# Antibody substitutions against a Y4mF family regulator

The target is a Y4mF family transcriptional regulator from Paracoccaceae.

Target sequence: MIVDTNMTASSITSVSTAEELGRAIRARRLALGLHQADVAMQSGVSAPTVSAIENGKETARIGLVLQICRDLGLQITLST

Starting Fv, with heavy (H:) and light (L:) chains each numbered sequentially: VH: QITLKESGPTLVKPTQTLTLTCTVSGFSLEDRPVNWIRQPPGKALEWLGVIYSDDEPYYNAAFMSRLTITKDNSKNQVVLTMNNMDPVDTATYYCARMGIGPARGTLDYWGQGTLVTVSS VL: DIQMTQSPSSLSASVGDRVTITCKASQDIRYYLAWYQQKPGKAPKLLIYDASNRHTGVPDRFSGSGYGTDFTFTISSLQPEDIATYFCQQARSYPWTFGQGTKLEIK

All structures and outcomes here are model predictions, untested by experiment.

## Mutant 1

Q: What follows from changing Y to F at position H:52, in CDR-H2?

A: The substitution is predicted to impair binding. H:Y52 rests against the target loop formed by G44, V45 and S46. Phenylalanine lacks only the hydroxyl, yet the mutant cannot be placed reliably, so contacts do not explain the loss. The start remains the running best.

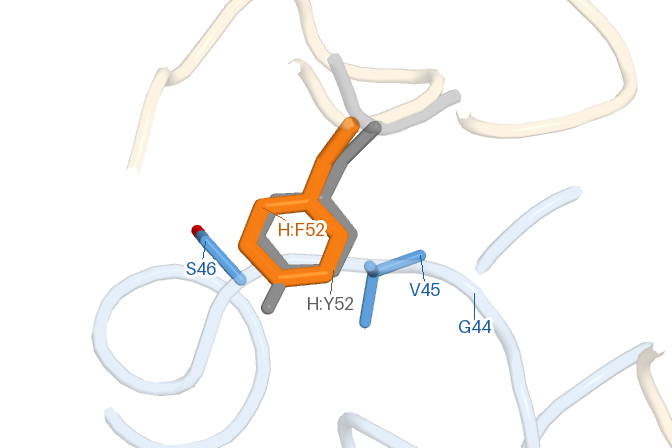
Y to F at position H:52 beside target G44, V45 and S46, with the old side chain gray, the new one orange and target residues blue. Here and below, any dashes link polar atoms that lie close in one sampled model; the text goes by what most predictions agree on, which may be fewer bonds.

## Mutant 2

Q: How does Y to P at position H:52 fare together with D to P at position H:54?

A: The pair ranks far lower, with no dependable bound structure. In the start, H:Y52 covers the target loop while H:D54 hydrogen bonds to target S46 and T49. Prolines remove both ring and carboxylate and may distort CDR-H2, though neither substitution can be blamed alone.

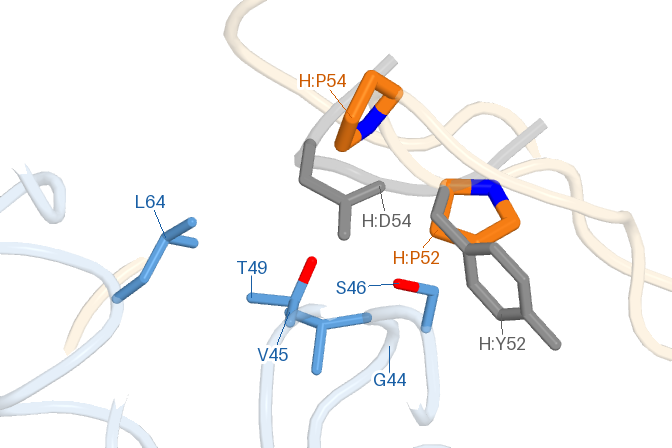
Y to P at position H:52 and D to P at position H:54, near target G44, V45, S46 and T49.

## Mutant 3

Q: What about Y to H at position H:52?

A: This is a far better predicted binder and becomes the running best. Histidine keeps tyrosine's packing against target G44 and V45, though not S46. Its smaller ring may fit the loop more easily, but the contacts do not account for so large a gain.

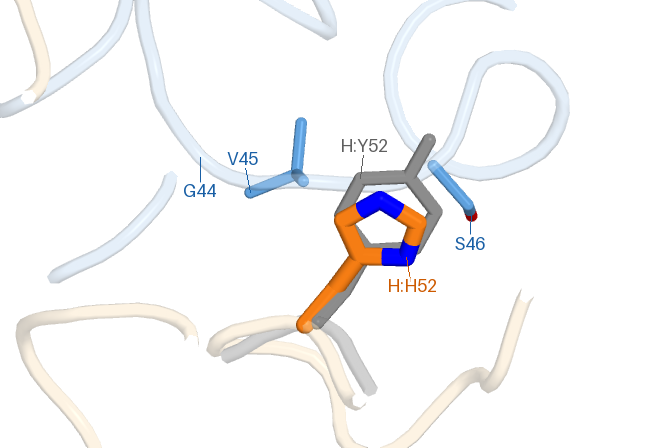
Y to H at position H:52, beside target G44, V45 and S46.

## Mutant 4

Q: In CDR-L3, what is the effect of R to G at position L:92?

A: It is expected to hurt. L:R92 forms a salt bridge with target D38, whereas glycine makes no lasting contact. L:R30 and L:Y32 engage that aspartate instead, but the heavy chain loses contacts with target G44, R61 and Q67. The replacement salt bridge apparently does not make up for these losses.

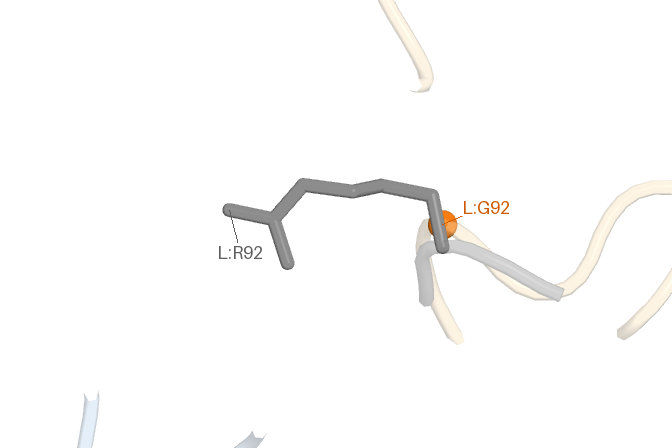
R to G at position L:92, with the old binder superposed on the new pose and no target residue near enough to draw.

## Mutant 5

Q: How does CDR-H3 respond to G to N at position H:101?

A: The mutant ranks lower. H:G101 hydrogen bonds to target Q42, backbone to backbone. Asparagine loses this bond and only grazes target Q67, R70 and D71, while the binder shifts and H:I100 leaves target S43. Glycine probably makes the close backbone approach easier.

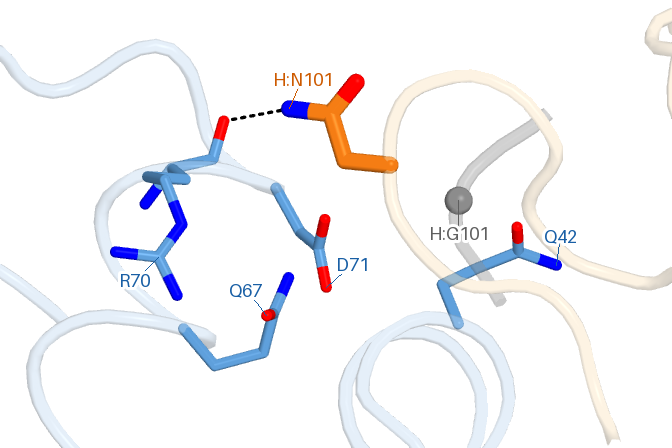
G to N at position H:101, with target Q42, Q67, R70 and D71.

## Mutant 6

Q: What does S to Y at position H:53, in CDR-H2, do?

A: It is predicted to impair binding greatly. H:S53 hydrogen bonds to the backbone of target G44 and, through its own backbone, to target R61. No trustworthy pose emerges with tyrosine, whose large, rigid ring may not fit where the two backbones meet.

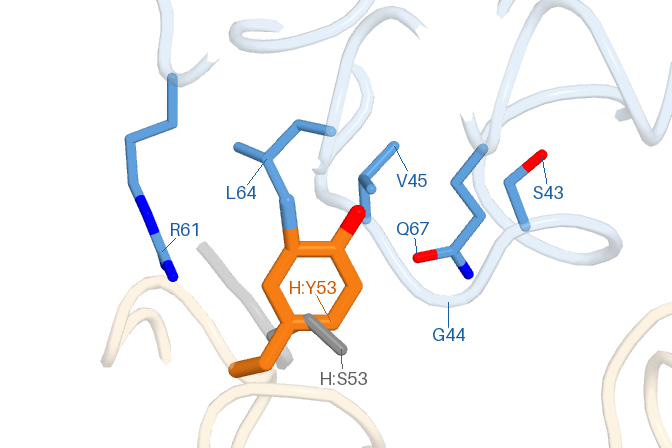
S to Y at position H:53, among target G44, V45, R61 and L64.

## Mutant 7

Q: What happens with H to S at position H:52 plus R to N at position L:92?

A: The result is a poorer predicted binder. Serine still meets target V45 but no longer covers G44. Asparagine gives up the salt bridge to target D38, which passes to L:R30, and only brushes target M41. Either the reduced packing or the missing charge could be responsible.

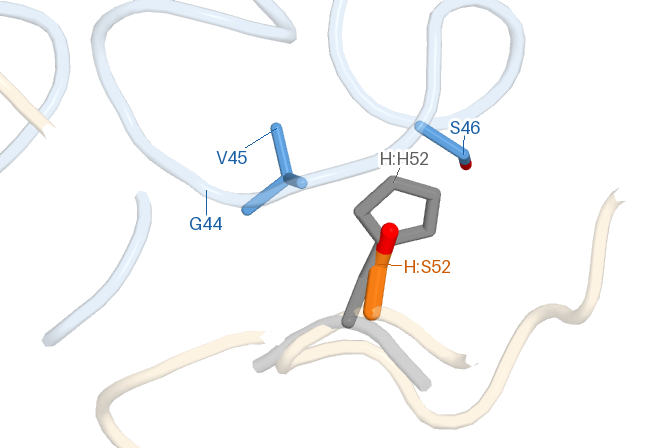
H to S at position H:52, beside target G44, V45 and S46.

## Mutant 8

Q: How do P to Q at position H:33, in CDR-H1, and I to Q at position H:100, in CDR-H3, fare together?

A: They are expected to hurt badly. In the running best, H:P33 lies against target G44, and H:I100 against target S43 and Q67. The mutant has no reliable placement. Flexible, polar glutamines seem poor replacements for these compact nonpolar side chains, although their effects cannot be separated here.

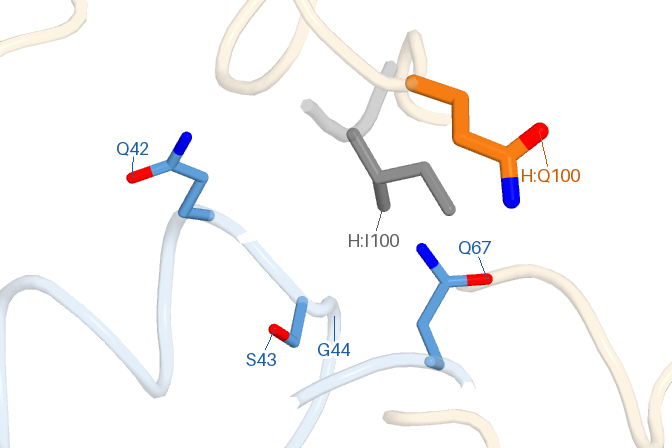
I to Q at position H:100, with the mutant overlaid on the earlier pose near target Q42, S43, G44 and Q67.

## Mutant 9

Q: What follows from S to L at position H:53?

A: Binding is predicted to improve, and this mutant, which retains H:H52, becomes the running best. Leucine preserves the main-chain hydrogen bonds to target G44 and R61 while adding packing against target G44 and L64. Elsewhere, H:R104 gains a bond to the backbone of target D38, and H:E30 loses its salt bridge to target R61. Leucine plausibly reaches a hydrophobic patch that serine cannot, without tyrosine's bulk.

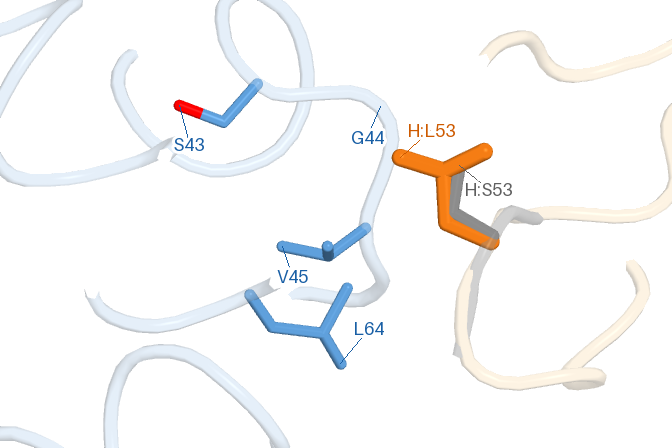
S to L at position H:53, near target S43, G44, V45 and L64.

## Mutant 10

Q: Where does G to N at position H:101, combined with R to K at position L:92, rank?

A: It ranks lower than the running best. Asparagine again loses glycine's hydrogen bonding to target Q42. Lysine keeps the positive charge but only skims target D38, without arginine's salt bridge. Since the asparagine was unfavorable alone in mutant 5, lysine's share is uncertain.

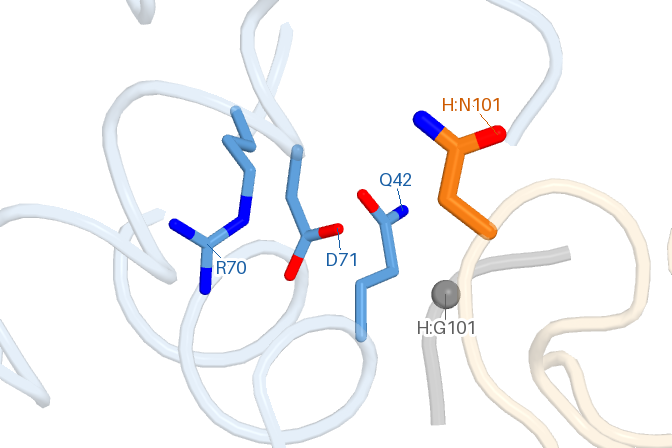
G to N at position H:101, with target Q42, R70 and D71.

## Mutant 11

Q: What comes of H to F at position H:52 together with W to L at position L:96, in CDR-L3?

A: The pair ranks higher, and both substitutions join H:L53 in the running best. Phenylalanine covers target G44, V45 and S46, as histidine does in the previous running best. Leucine keeps little of tryptophan's contact with target M41, while H:D55 gains a salt bridge to target R61. Neither substitution can take sole credit, and the contrast with mutant 1 suggests that phenylalanine's value depends on its surroundings.

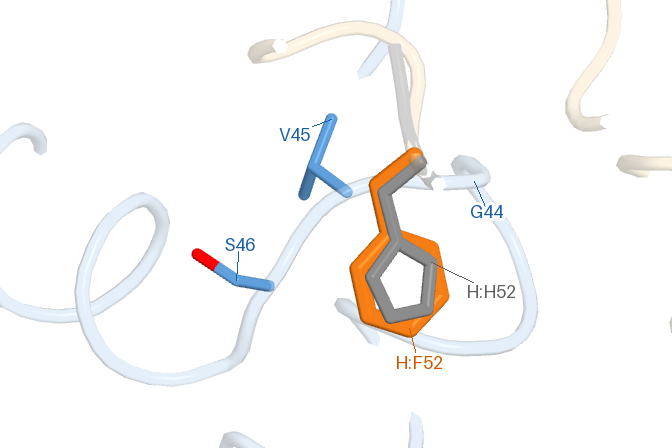
H to F at position H:52, beside target G44, V45 and S46.

## Mutant 12

Q: What is expected of D to T at position H:54 with G to Y at position H:101?

A: This is a far poorer predicted binder. Threonine loses aspartate's hydrogen bonds to target S46 and T49. Tyrosine keeps the backbone pairing with target Q42 and adds packing there and at target D71, but H:I100 parts from target Q67. The missing aspartate bonds are a plausible cause, although tyrosine may contribute.

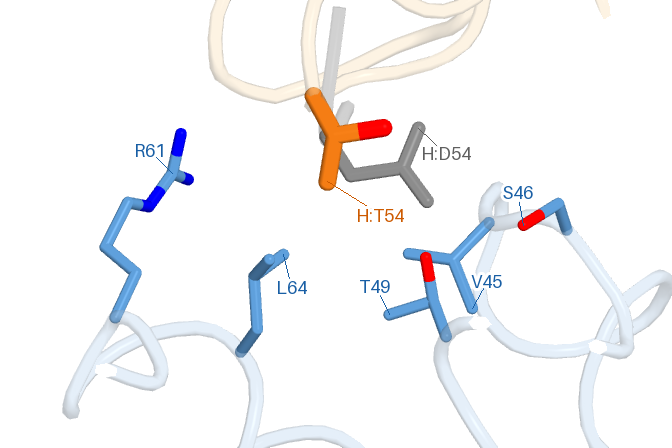
D to T at position H:54, near target V45, S46, T49 and L64.

## Mutant 13

Q: How does D to I at position H:54 fare by itself?

A: It ranks far lower. Isoleucine leans on target R61 and L64 instead of bonding to target S46 and T49, and both H:L53 and H:D55 lose their polar links to that arginine. This site appears to need hydrogen-bond acceptors more than extra hydrophobic surface.

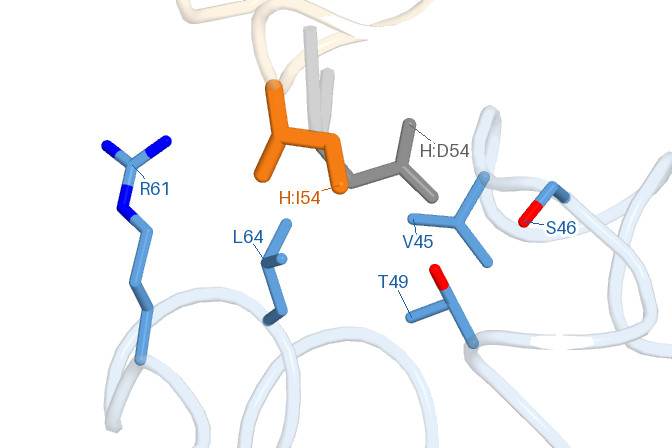
D to I at position H:54, near target S46, T49, R61 and L64.

## Mutant 14

Q: What does S to G at position L:93, in CDR-L3, do?

A: Predicted binding is essentially unchanged, and the running best keeps serine. Either residue makes only glancing contact with target M41, so the hydroxyl probably contributes little.

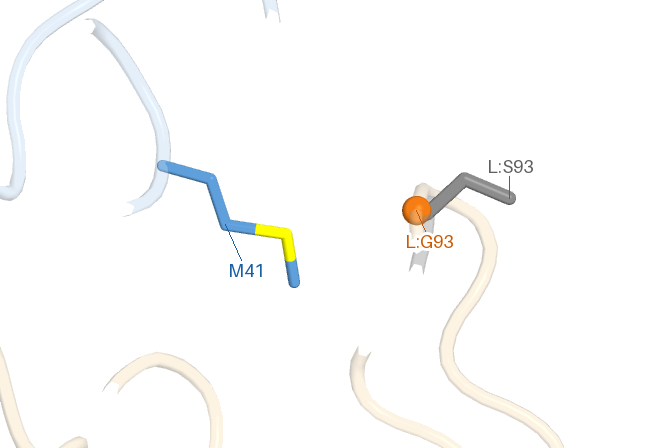
S to G at position L:93, near target M41.

## Mutant 15

Q: What is the effect of P to N at position H:33?

A: The substitution is expected to hurt severely. Asparagine keeps proline's packing against target G44 and even adds a hydrogen bond to its backbone. However, H:I100 loses target S43 and Q67, and the H:D55 salt bridge disappears. Proline's rigidity may help position the neighboring loops, which one extra bond cannot replace.

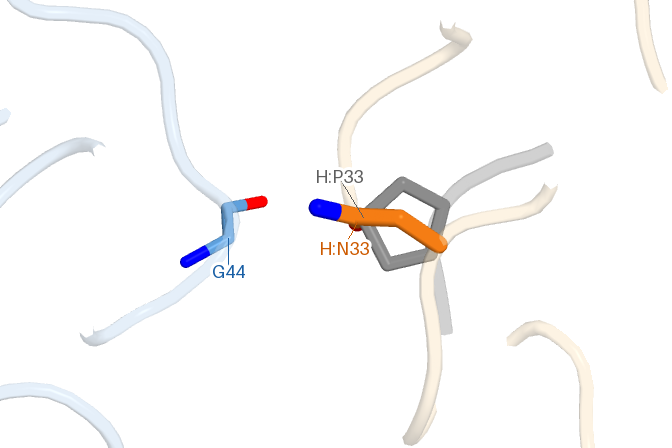
P to N at position H:33, beside target G44.

## Mutant 16

Q: What happens with F to M at position H:52?

A: The mutant ranks about level, so phenylalanine stays. Methionine covers the same target residues, G44, V45 and S46. In this background, a nonpolar side chain of similar size seems sufficient without an aromatic ring.

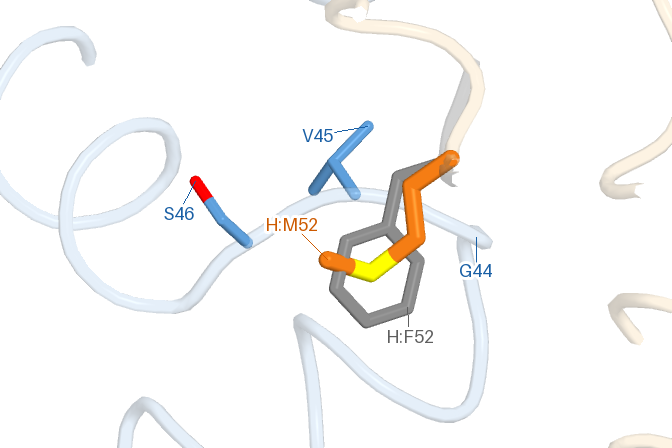
F to M at position H:52, beside target G44, V45 and S46.

## Mutant 17

Q: What follows from I to Q at position H:100 alone?

A: It is predicted to impair binding sharply. Isoleucine nestles against target S43 and Q67, whereas glutamine finds no stable partner. Neighboring H:G101 also loses its bonds to target Q42, and H:D55 its salt bridge. The branched, nonpolar side chain probably holds CDR-H3 in place for backbone pairing.

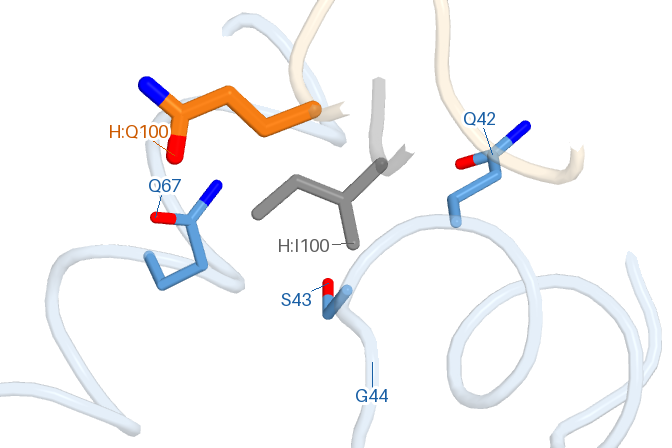
I to Q at position H:100, near target Q42, S43, G44 and Q67.

## What this target wants from a binder

The overall best is mutant 11, a far better predicted binder than the start, with a confidently modelled interface. It carries Y to F at position H:52, S to L at position H:53 and W to L at position L:96.

Final sequence: VH: QITLKESGPTLVKPTQTLTLTCTVSGFSLEDRPVNWIRQPPGKALEWLGVIFLDDEPYYNAAFMSRLTITKDNSKNQVVLTMNNMDPVDTATYYCARMGIGPARGTLDYWGQGTLVTVSS VL: DIQMTQSPSSLSASVGDRVTITCKASQDIRYYLAWYQQKPGKAPKLLIYDASNRHTGVPDRFSGSGYGTDFTFTISSLQPEDIATYFCQQARSYPLTFGQGTKLEIK

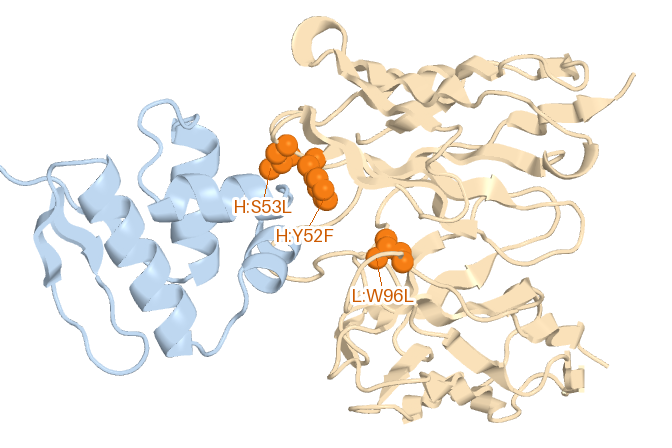
The whole final complex, with the target pale blue, the binder pale orange and side chains that differ from the start as orange spheres.

The predictions favor a close fit around the target loop from G44 to S46. That means proline at H:33, phenylalanine or methionine at H:52 in the final background, leucine at H:53 to reach target L64, and aspartate at H:54 to bond with target S46 and T49. Against the adjoining helices, they favor isoleucine at H:100 for packing, glycine at H:101 for backbone pairing with target Q42, and arginine at L:92 opposite target D38.

They disfavor tyrosine at H:53, isoleucine at H:54, glycine at L:92, and amide side chains at H:33, H:100 or H:101. A new local contact is not expected to help when it comes at the expense of the surrounding packing and hydrogen bonds.